Q: The target is the ribosomal silencing factor RsfS from Candidatus Kinetoplastibacterium: MCIDKLQQNIIEILEDLKSQDIVILDTKSNTILFDKMIITTSSSNRHGRAIATNLYKTKNKLNKSIKIEGVENGDWIIVDLEDIVVHIMQKDYRDLYDLESLWNK

The starting binder is a nanobody: EVQLVESGGGLVQPGGSLRLSCVGSGRTEDILVTGWYRQAPGQEPEFLARILPLDITDYADSVKGRFTISRDLAKSTVYLQMDYLKPEDTAVYYCNAGRWGSLEEAWGQGTQVTVSS

Folding the sequences together gives this model.
């Protein structure tokens, strides 16, 4: 599956689960273990875990191995889909660390 | 809680290299992000680099290509390799850590780096 199709599949899941403020960043120029970063806002730790669980359940459709960190806490979950890393963050974590400003250059 | 201690600072000539270490103790399993900042006298602190889970790294533009953040989880240590040092890199260097479930960050005491001929 090409990276654009992977991205589209991820975005559909995020939208279906009502995550907010989806941002897509091209990270190839910085270093790299991955080519893109997707950042989205969850409304609660349970909502963030639901999003991560749905990404995991579709791994065969996505044809990727998936690593997940932060699920136990749920405030900031990182989903590694090899070419794309997804950050699922509650708003105050997203505001504090502001990943977008460092990568959106 | 988490305590952080920086080391590896010192005097170096322009063009030289140093490796800083940030050693964590306490509840280091809770660390989500570790970052490096610097502050010169009379200036605001400057973000340099950070490392997240899965070895995801971010760098300030001012240090990309010259500084490299890395870590050794077994030693609870985060490193900042600094190459091609310039006089304007002279500052006190701090590491900090954010952890799961808290918006409060822990900070080290700092280590002085001086780049001078």
């Amino acid at each position: 599956m090409c990276i654009d199709k992977l991205q589209q599949n991820i975005i559909e899941i995020l939208e279906d689960l009502k995550s907010q403020d989806i941002v897509i960043l091209d990270t190839k120029s910085n270093t790299i273990l991955f080519d893109k970063m997707i950042i989205t806002t969850s409304s609660s730790n349970r909502h963030g875990r639901a999003i991560a669980t749905n990404l995991y359940k579709t791994k065969n459709k996505l044809n990727k191995s998936i690593k997940i960190e932060g699920v136990e806490n749920g405030d900031w979950i990182i989903v590694d889909l090899e070419d794309i890393v997804v950050h699922i963050m509650q708003k105050d974590y997203r505001d504090l660390y502001d990943l977008e400003s460092l990568w959106n250059k | 809680e988490v305590q952080l201690v920086e080391s590896g600072g010192g005097l170096v000539q322009p063009g030289g290299s140093l490796r800083l270490s940030c050693v964590g103790s306490g509840r280091t399993e809770d660390i989500l992000v570790t970052g490096w900042y610097r502050q010169a006298p009379g200036q605001e602190p400057e973000f340099l680099a950070r490392i997240l889970p899965l070895d995801i790294t971010d760098y300030a533009d001012s240090v990309k290509g010259r500084f490299t953040i890395s870590r050794d989880l077994a030693k609870s240590t985060v490193y900042l390799q600094m190459d091609y040092l310039k006089p304007e890199d002279t500052a006190v260097y701090y590491c900090n850590a954010g952890r799961w479930g808290s918006l409060e960050e822990a900070w080290g005491q700092g280590t002085q780096v001086t780049v001078s001929s």

How does it sit?

A: All structures and binding effects here are computed predictions, not measurements. Residues are numbered sequentially along each chain, without an antibody scheme.

In CDR1, the binder's L32 and V33 rest on the target's W76 and Y97. In CDR2, R50 hydrogen-bonds to the backbone of target Y97, residues 52 to 56 cover target F34, E69, W76, I78 and V85, and D58 meets target L102 and W103. CDR3 lies against target G70, N73, W76, D92 and Y93. From the framework, F47 touches target L102 and D61 forms a salt bridge with target K105.

Q: How does the binder substitution R50E change predicted binding?

A: It erodes it. R50 lies against the target's Y97 and bonds to its backbone, while the mutant has no reliable pose. Glutamate probably cannot replace arginine as a hydrogen-bond donor.

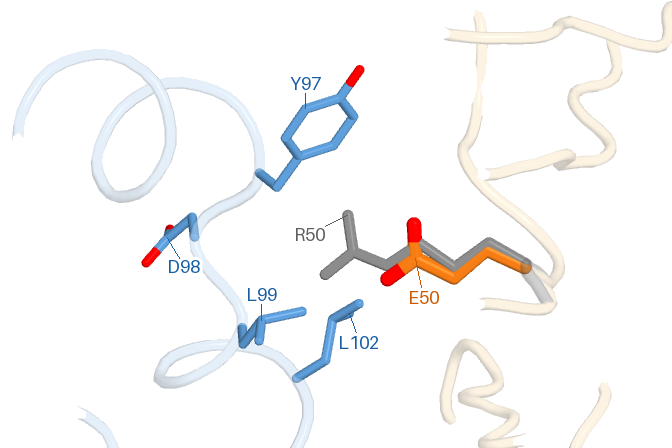
R50E near target Y97, D98, L99 and L102, with the old side chain gray, the new one orange and target residues blue. In every panel, a dashed line is a polar contact in that particular model; the discussion ignores those that don't recur across predictions.

Q: Is the binder predicted to be worse after L54T?

A: Yes, it is expected to bind worse. L54 leans on the target's E69, and with threonine the placement becomes uncertain. The shorter side chain may offer too little packing surface.

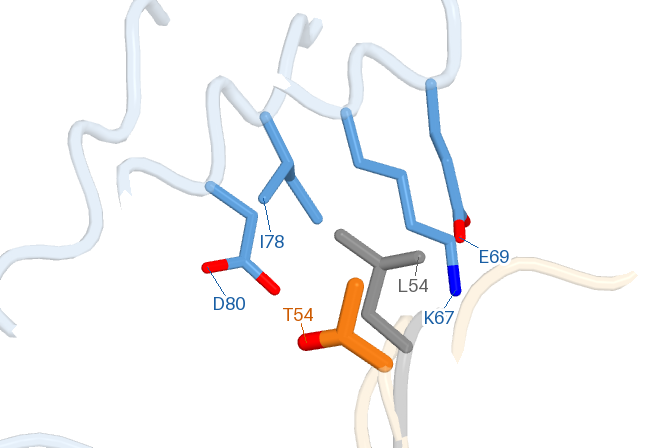
L54T beside target K67, E69, I78 and D80.

Q: What would you anticipate from L54Y?

A: A predicted improvement. Instead of meeting E69, tyrosine packs against the target's L33, F34, D80 and V85 and hydrogen-bonds to D80. A ring tipped with a hydroxyl seems to suit this greasy patch with an acidic edge. Elsewhere, binder L52 gains target L102, and binder W100 and G101 gain hydrogen bonds to target W76 and D75. This mutant becomes the best design so far, and the next ones build on it.

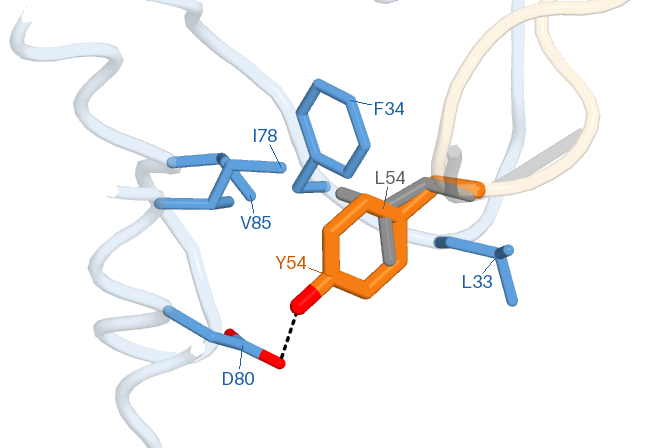
L54Y among target L33, F34, I78, D80 and V85.

Q: What does G101N do to modelled binding?

A: It erodes it sharply. The backbone of G101 hydrogen-bonds to the target's D75 and Y93, but the mutant cannot be placed with confidence. The loop may need glycine's flexibility or small size to make those bonds.

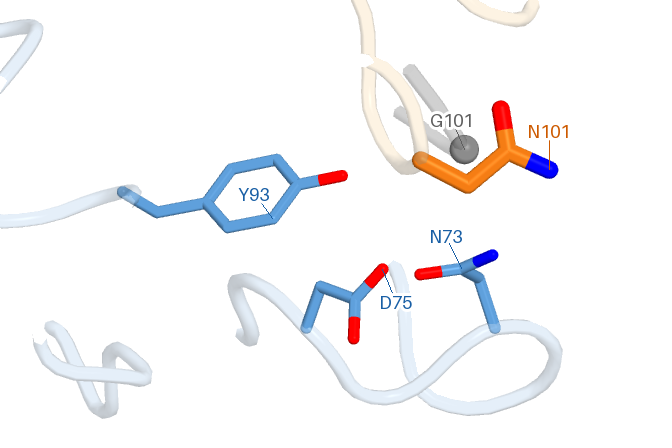
G101N near target N73, D75 and Y93.

Q: Is R50D expected to bind worse than the best design so far?

A: Yes, much worse in the prediction. In the Y54 design, R50 bonds to the target's S101 and to the backbone of Y97 and D98. Aspartate yields no dependable pose, plausibly because it is short and puts negative charge near backbone carbonyls.

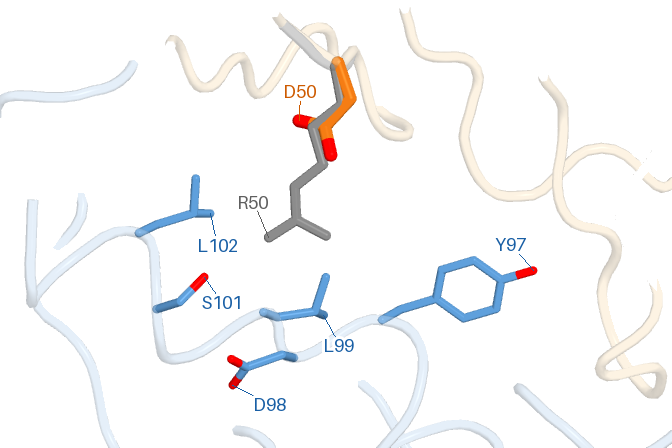
R50D facing target Y97, D98 and S101.

Q: What outcome would you expect from L32I?

A: Essentially no change in predicted binding. Both side chains rest on the target's W76, which apparently accepts either branched hydrocarbon. L32 stays.

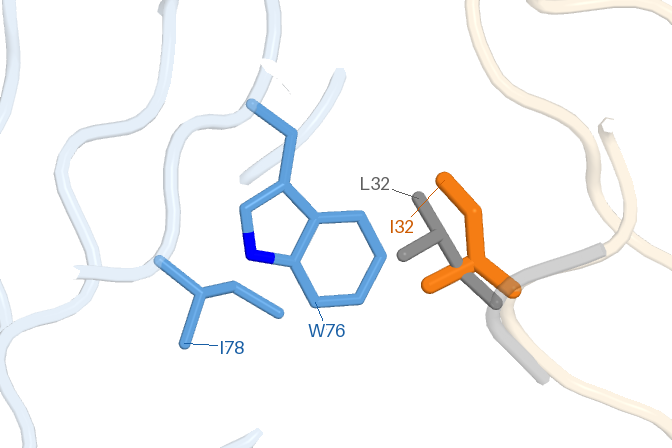
L32I beside target W76 and I78.

Q: How does L32Y alter predicted binding?

A: It weakens it greatly. Leucine sits on the target's W76, whereas tyrosine leaves the pose unresolved. Since isoleucine is tolerated, the larger ring or its polar tip is the likely problem.

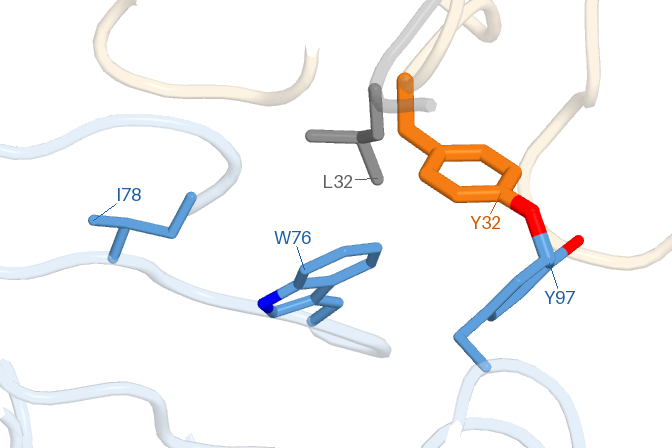
L32Y near target W76, I78 and Y97.

Q: Does R99L make a worse binder?

A: Yes, predicted binding falls. The binder's R99 only grazes the target's Y93 and Y97, and the mutant has no trustworthy placement. Such light contacts do not explain the loss.

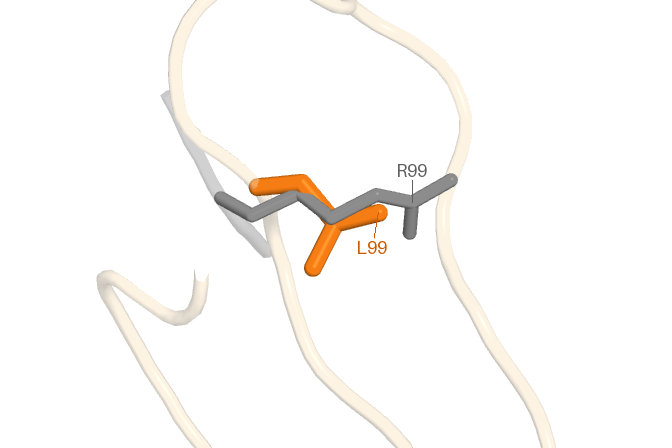
R99L, with no target residue close enough to be drawn.

Q: What do you anticipate for G98K?

A: A large predicted decline. The binder's G98 just brushes the target's Y97, and lysine gives no convincing pose. There may be no room for a long side chain at the base of CDR3.

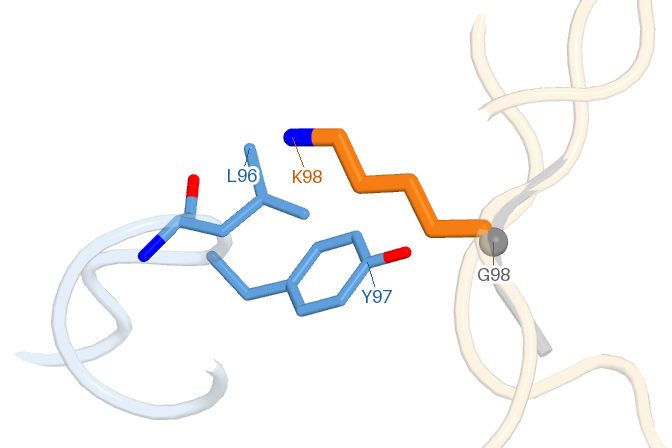
G98K near target L96 and Y97.

Q: How does L103F affect computed binding?

A: It erodes it severely. The binder's L103 fits against the target's D92 and Y93, while the mutant's position is uncertain. Phenylalanine is also hydrophobic, so its bulk or flat shape may be the obstacle.

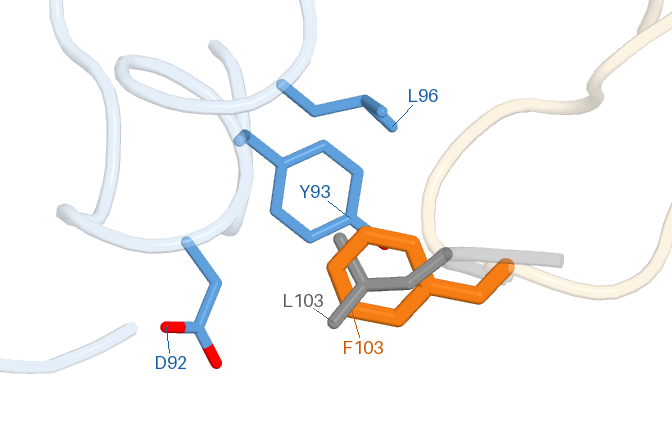
L103F beside target D92, Y93 and L96.

Q: Is binding predicted to be worse with P53V?

A: Yes, the model has it far worse. P53 contacts the target's I78, and no clear pose emerges with valine. Proline restricts the backbone, so it may hold CDR2 in a shape that valine does not maintain.

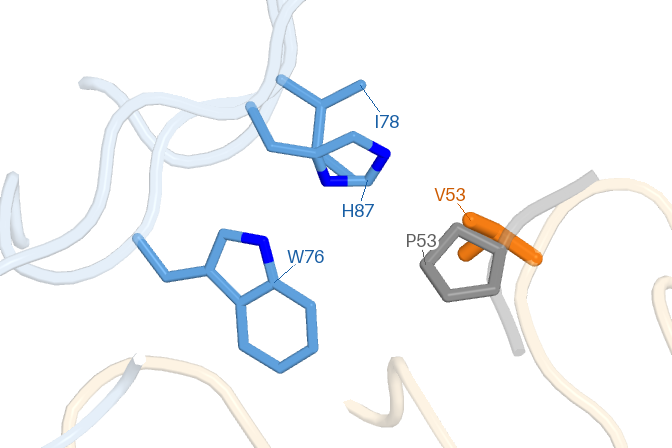
P53V near target W76, I78 and H87.

Q: What would you expect of D58N?

A: A steep predicted decline. In the best design so far, D58 touches the target's L102 and forms a salt bridge with K105. The mutant cannot be positioned reliably. Asparagine is similar in size but neutral, which suggests that the charge matters.

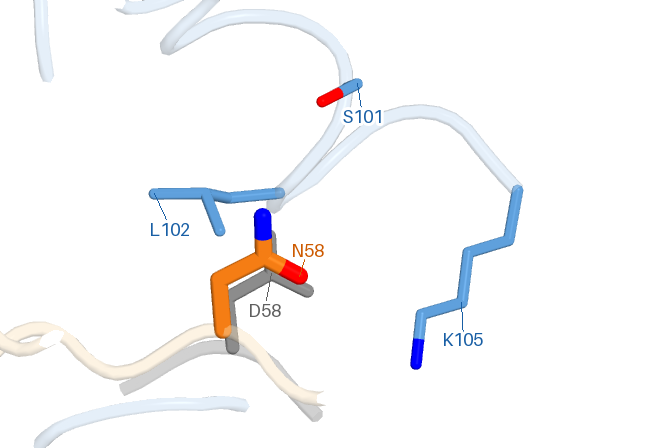
D58N near target S101, L102 and K105.

Q: What does V33W do to predicted binding?

A: It reduces it greatly. V33 nestles against the target's W76 and Y97, and tryptophan produces no settled arrangement. A double ring probably crowds those aromatic side chains.

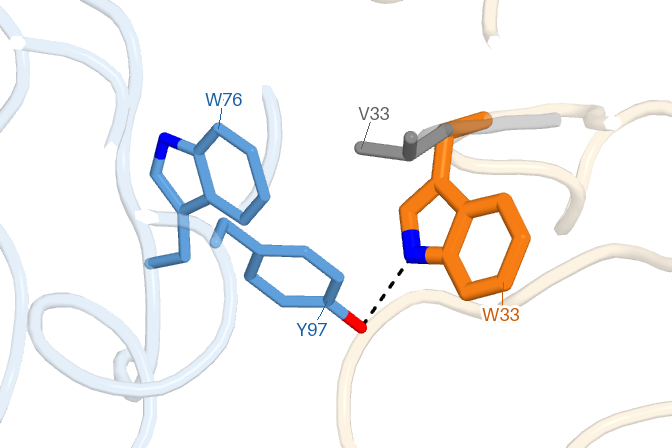
V33W beside target W76 and Y97.

Q: Is the E105D mutant a worse binder?

A: Yes, it is predicted to bind worse. The binder's E105 hardly reaches the target's Y97, and aspartate leaves the pose in doubt. The charge is unchanged, and the contacts offer no explanation.

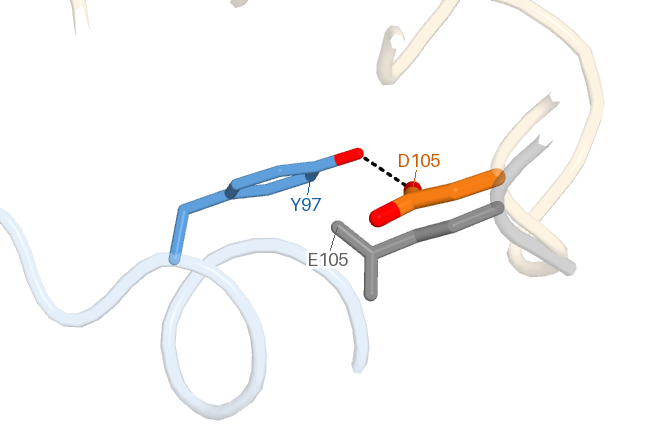
E105D near target Y97.

Q: What outcome do you anticipate for R50N?

A: A large decline in modelled binding. R50 bonds to the target's Y97, D98 and S101, while asparagine gives no credible pose. Because a neutral residue fares badly as well as both acids, arginine's reach, positive charge and multiple donors are probably what count.

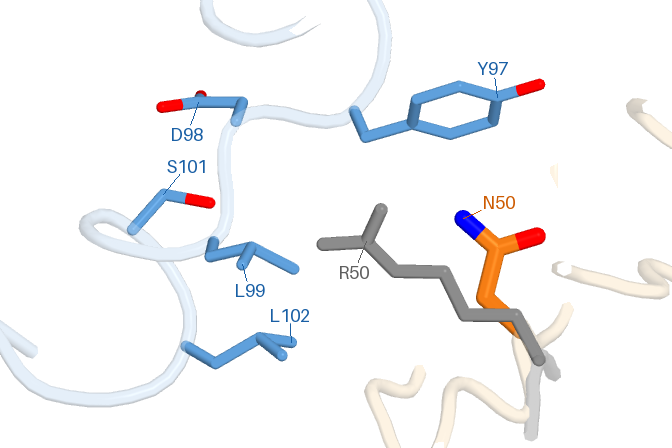
R50N facing target Y97, D98 and S101.

Q: How does I56L change predicted binding?

A: It boosts it. Isoleucine touches the target's F34, and leucine keeps that contact while adding N30, T31 and M37. Branching farther from the backbone seems to fit this patch better. The best design so far now carries L54Y and I56L.

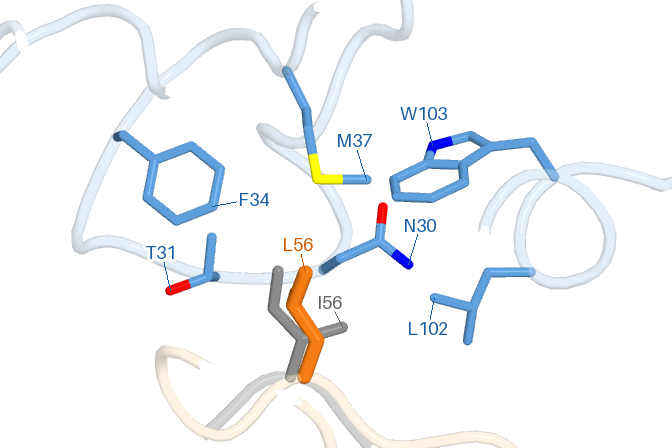
I56L among target N30, T31, F34 and M37.

Q: Is Y54I predicted to bind worse than that design?

A: Yes, the computed loss is large. Isoleucine rests on the target's I78, giving up tyrosine's packing on L33, F34, D80 and V85 and its bond to D80. Binder L32 picks up target Y93, but binder R50 loses its bonds to target D98 and S101, and binder L56 loses target N30. Leucine, threonine and isoleucine all seem to lack the reach of tyrosine's ring and hydroxyl.

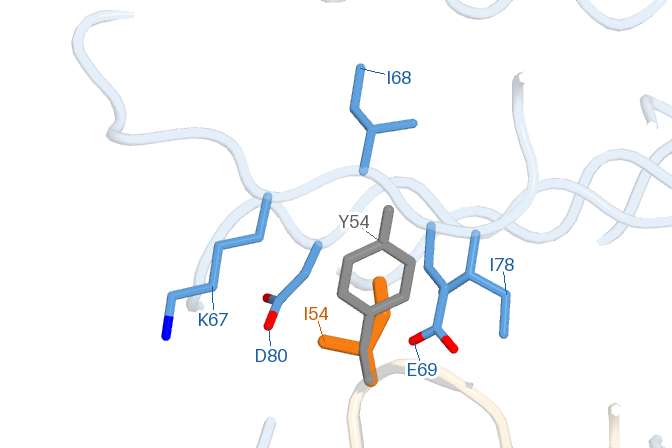
Y54I near target K67, E69, I78 and D80.

Q: What would you expect from G98V?

A: A marked drop in predicted binding. The binder's G98 makes only glancing contact with the target's Y97, and valine gives no secure placement. With lysine also disfavored, this position may need glycine's small size or backbone freedom.

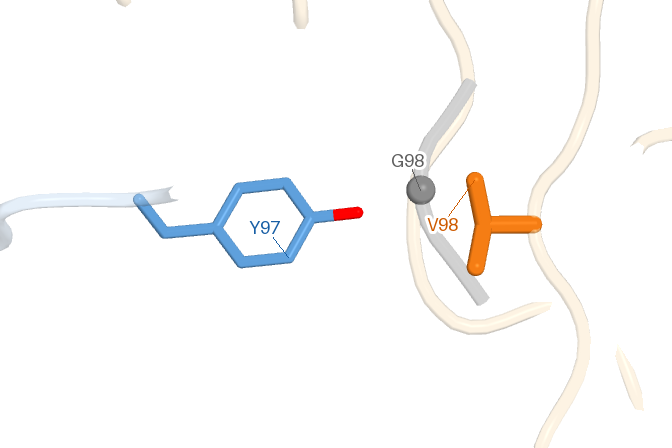
G98V beside target Y97.

Q: How does W100R change modelled binding?

A: It boosts it greatly. Tryptophan packs against the target's E69, G70, N73 and W76 and bonds to the backbone of W76. Arginine gives up the packing on W76 but keeps the rest, adding a salt bridge to E69 and a bond to its backbone. A positive hydrogen-bond donor plausibly suits this acidic loop region better. Binder P53 also gains target H87, while binder G101 loses its bond to target Y93. The substitution is kept.

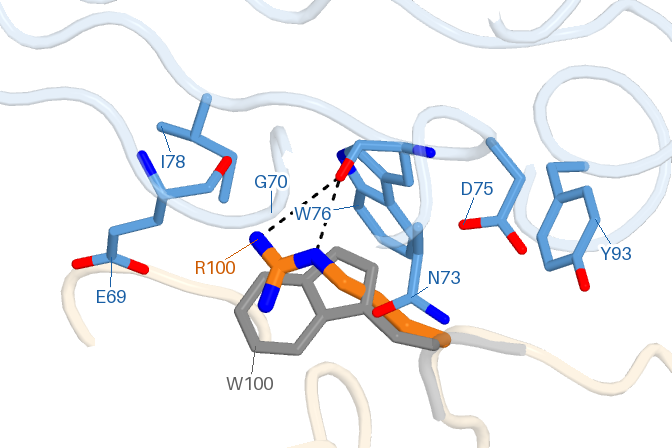
W100R among target E69, G70, N73, D75 and W76.

Q: Which design is best overall?

A: The one combining L54Y, I56L and W100R. It has a confidently modelled interface and is predicted to bind far better than the start.

Its sequence is: EVQLVESGGGLVQPGGSLRLSCVGSGRTEDILVTGWYRQAPGQEPEFLARILPYDLTDYADSVKGRFTISRDLAKSTVYLQMDYLKPEDTAVYYCNAGRRGSLEEAWGQGTQVTVSS

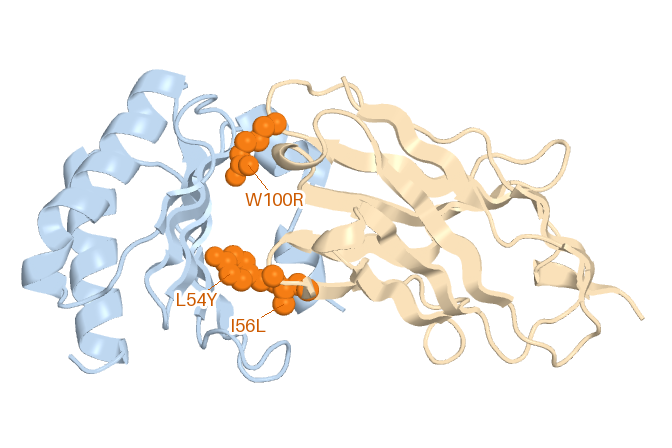
The whole final complex, with the target pale blue, the binder pale orange and the side chains that differ from the start as orange spheres.

Q: What does this target want from a binder?

A: The predictions favor charges that complement the target: arginine at binder position 100 for target E69, aspartate at 58 for target K105, and arginine at 50 to bond with target S101 and the backbone of Y97 and D98.

They also favor closely fitted packing. Tyrosine at binder position 54 spans target L33, F34 and V85 and bonds to D80, while leucine at 56 reaches target N30, T31 and M37. Modest aliphatic side chains suit the target's aromatic residues, with leucine or isoleucine at 32 on W76, valine at 33 on W76 and Y97, and leucine at 103 on Y93. Proline at 53 and glycines at 98 and 101 are preferred, probably for loop shape or space.

The predictions disfavor the aromatic rings tried at binder positions 32, 33 and 103, acids or asparagine at 50, asparagine at 58, and smaller side chains at 54. They also favor keeping the binder's R99 and E105, although these scarcely contact the target.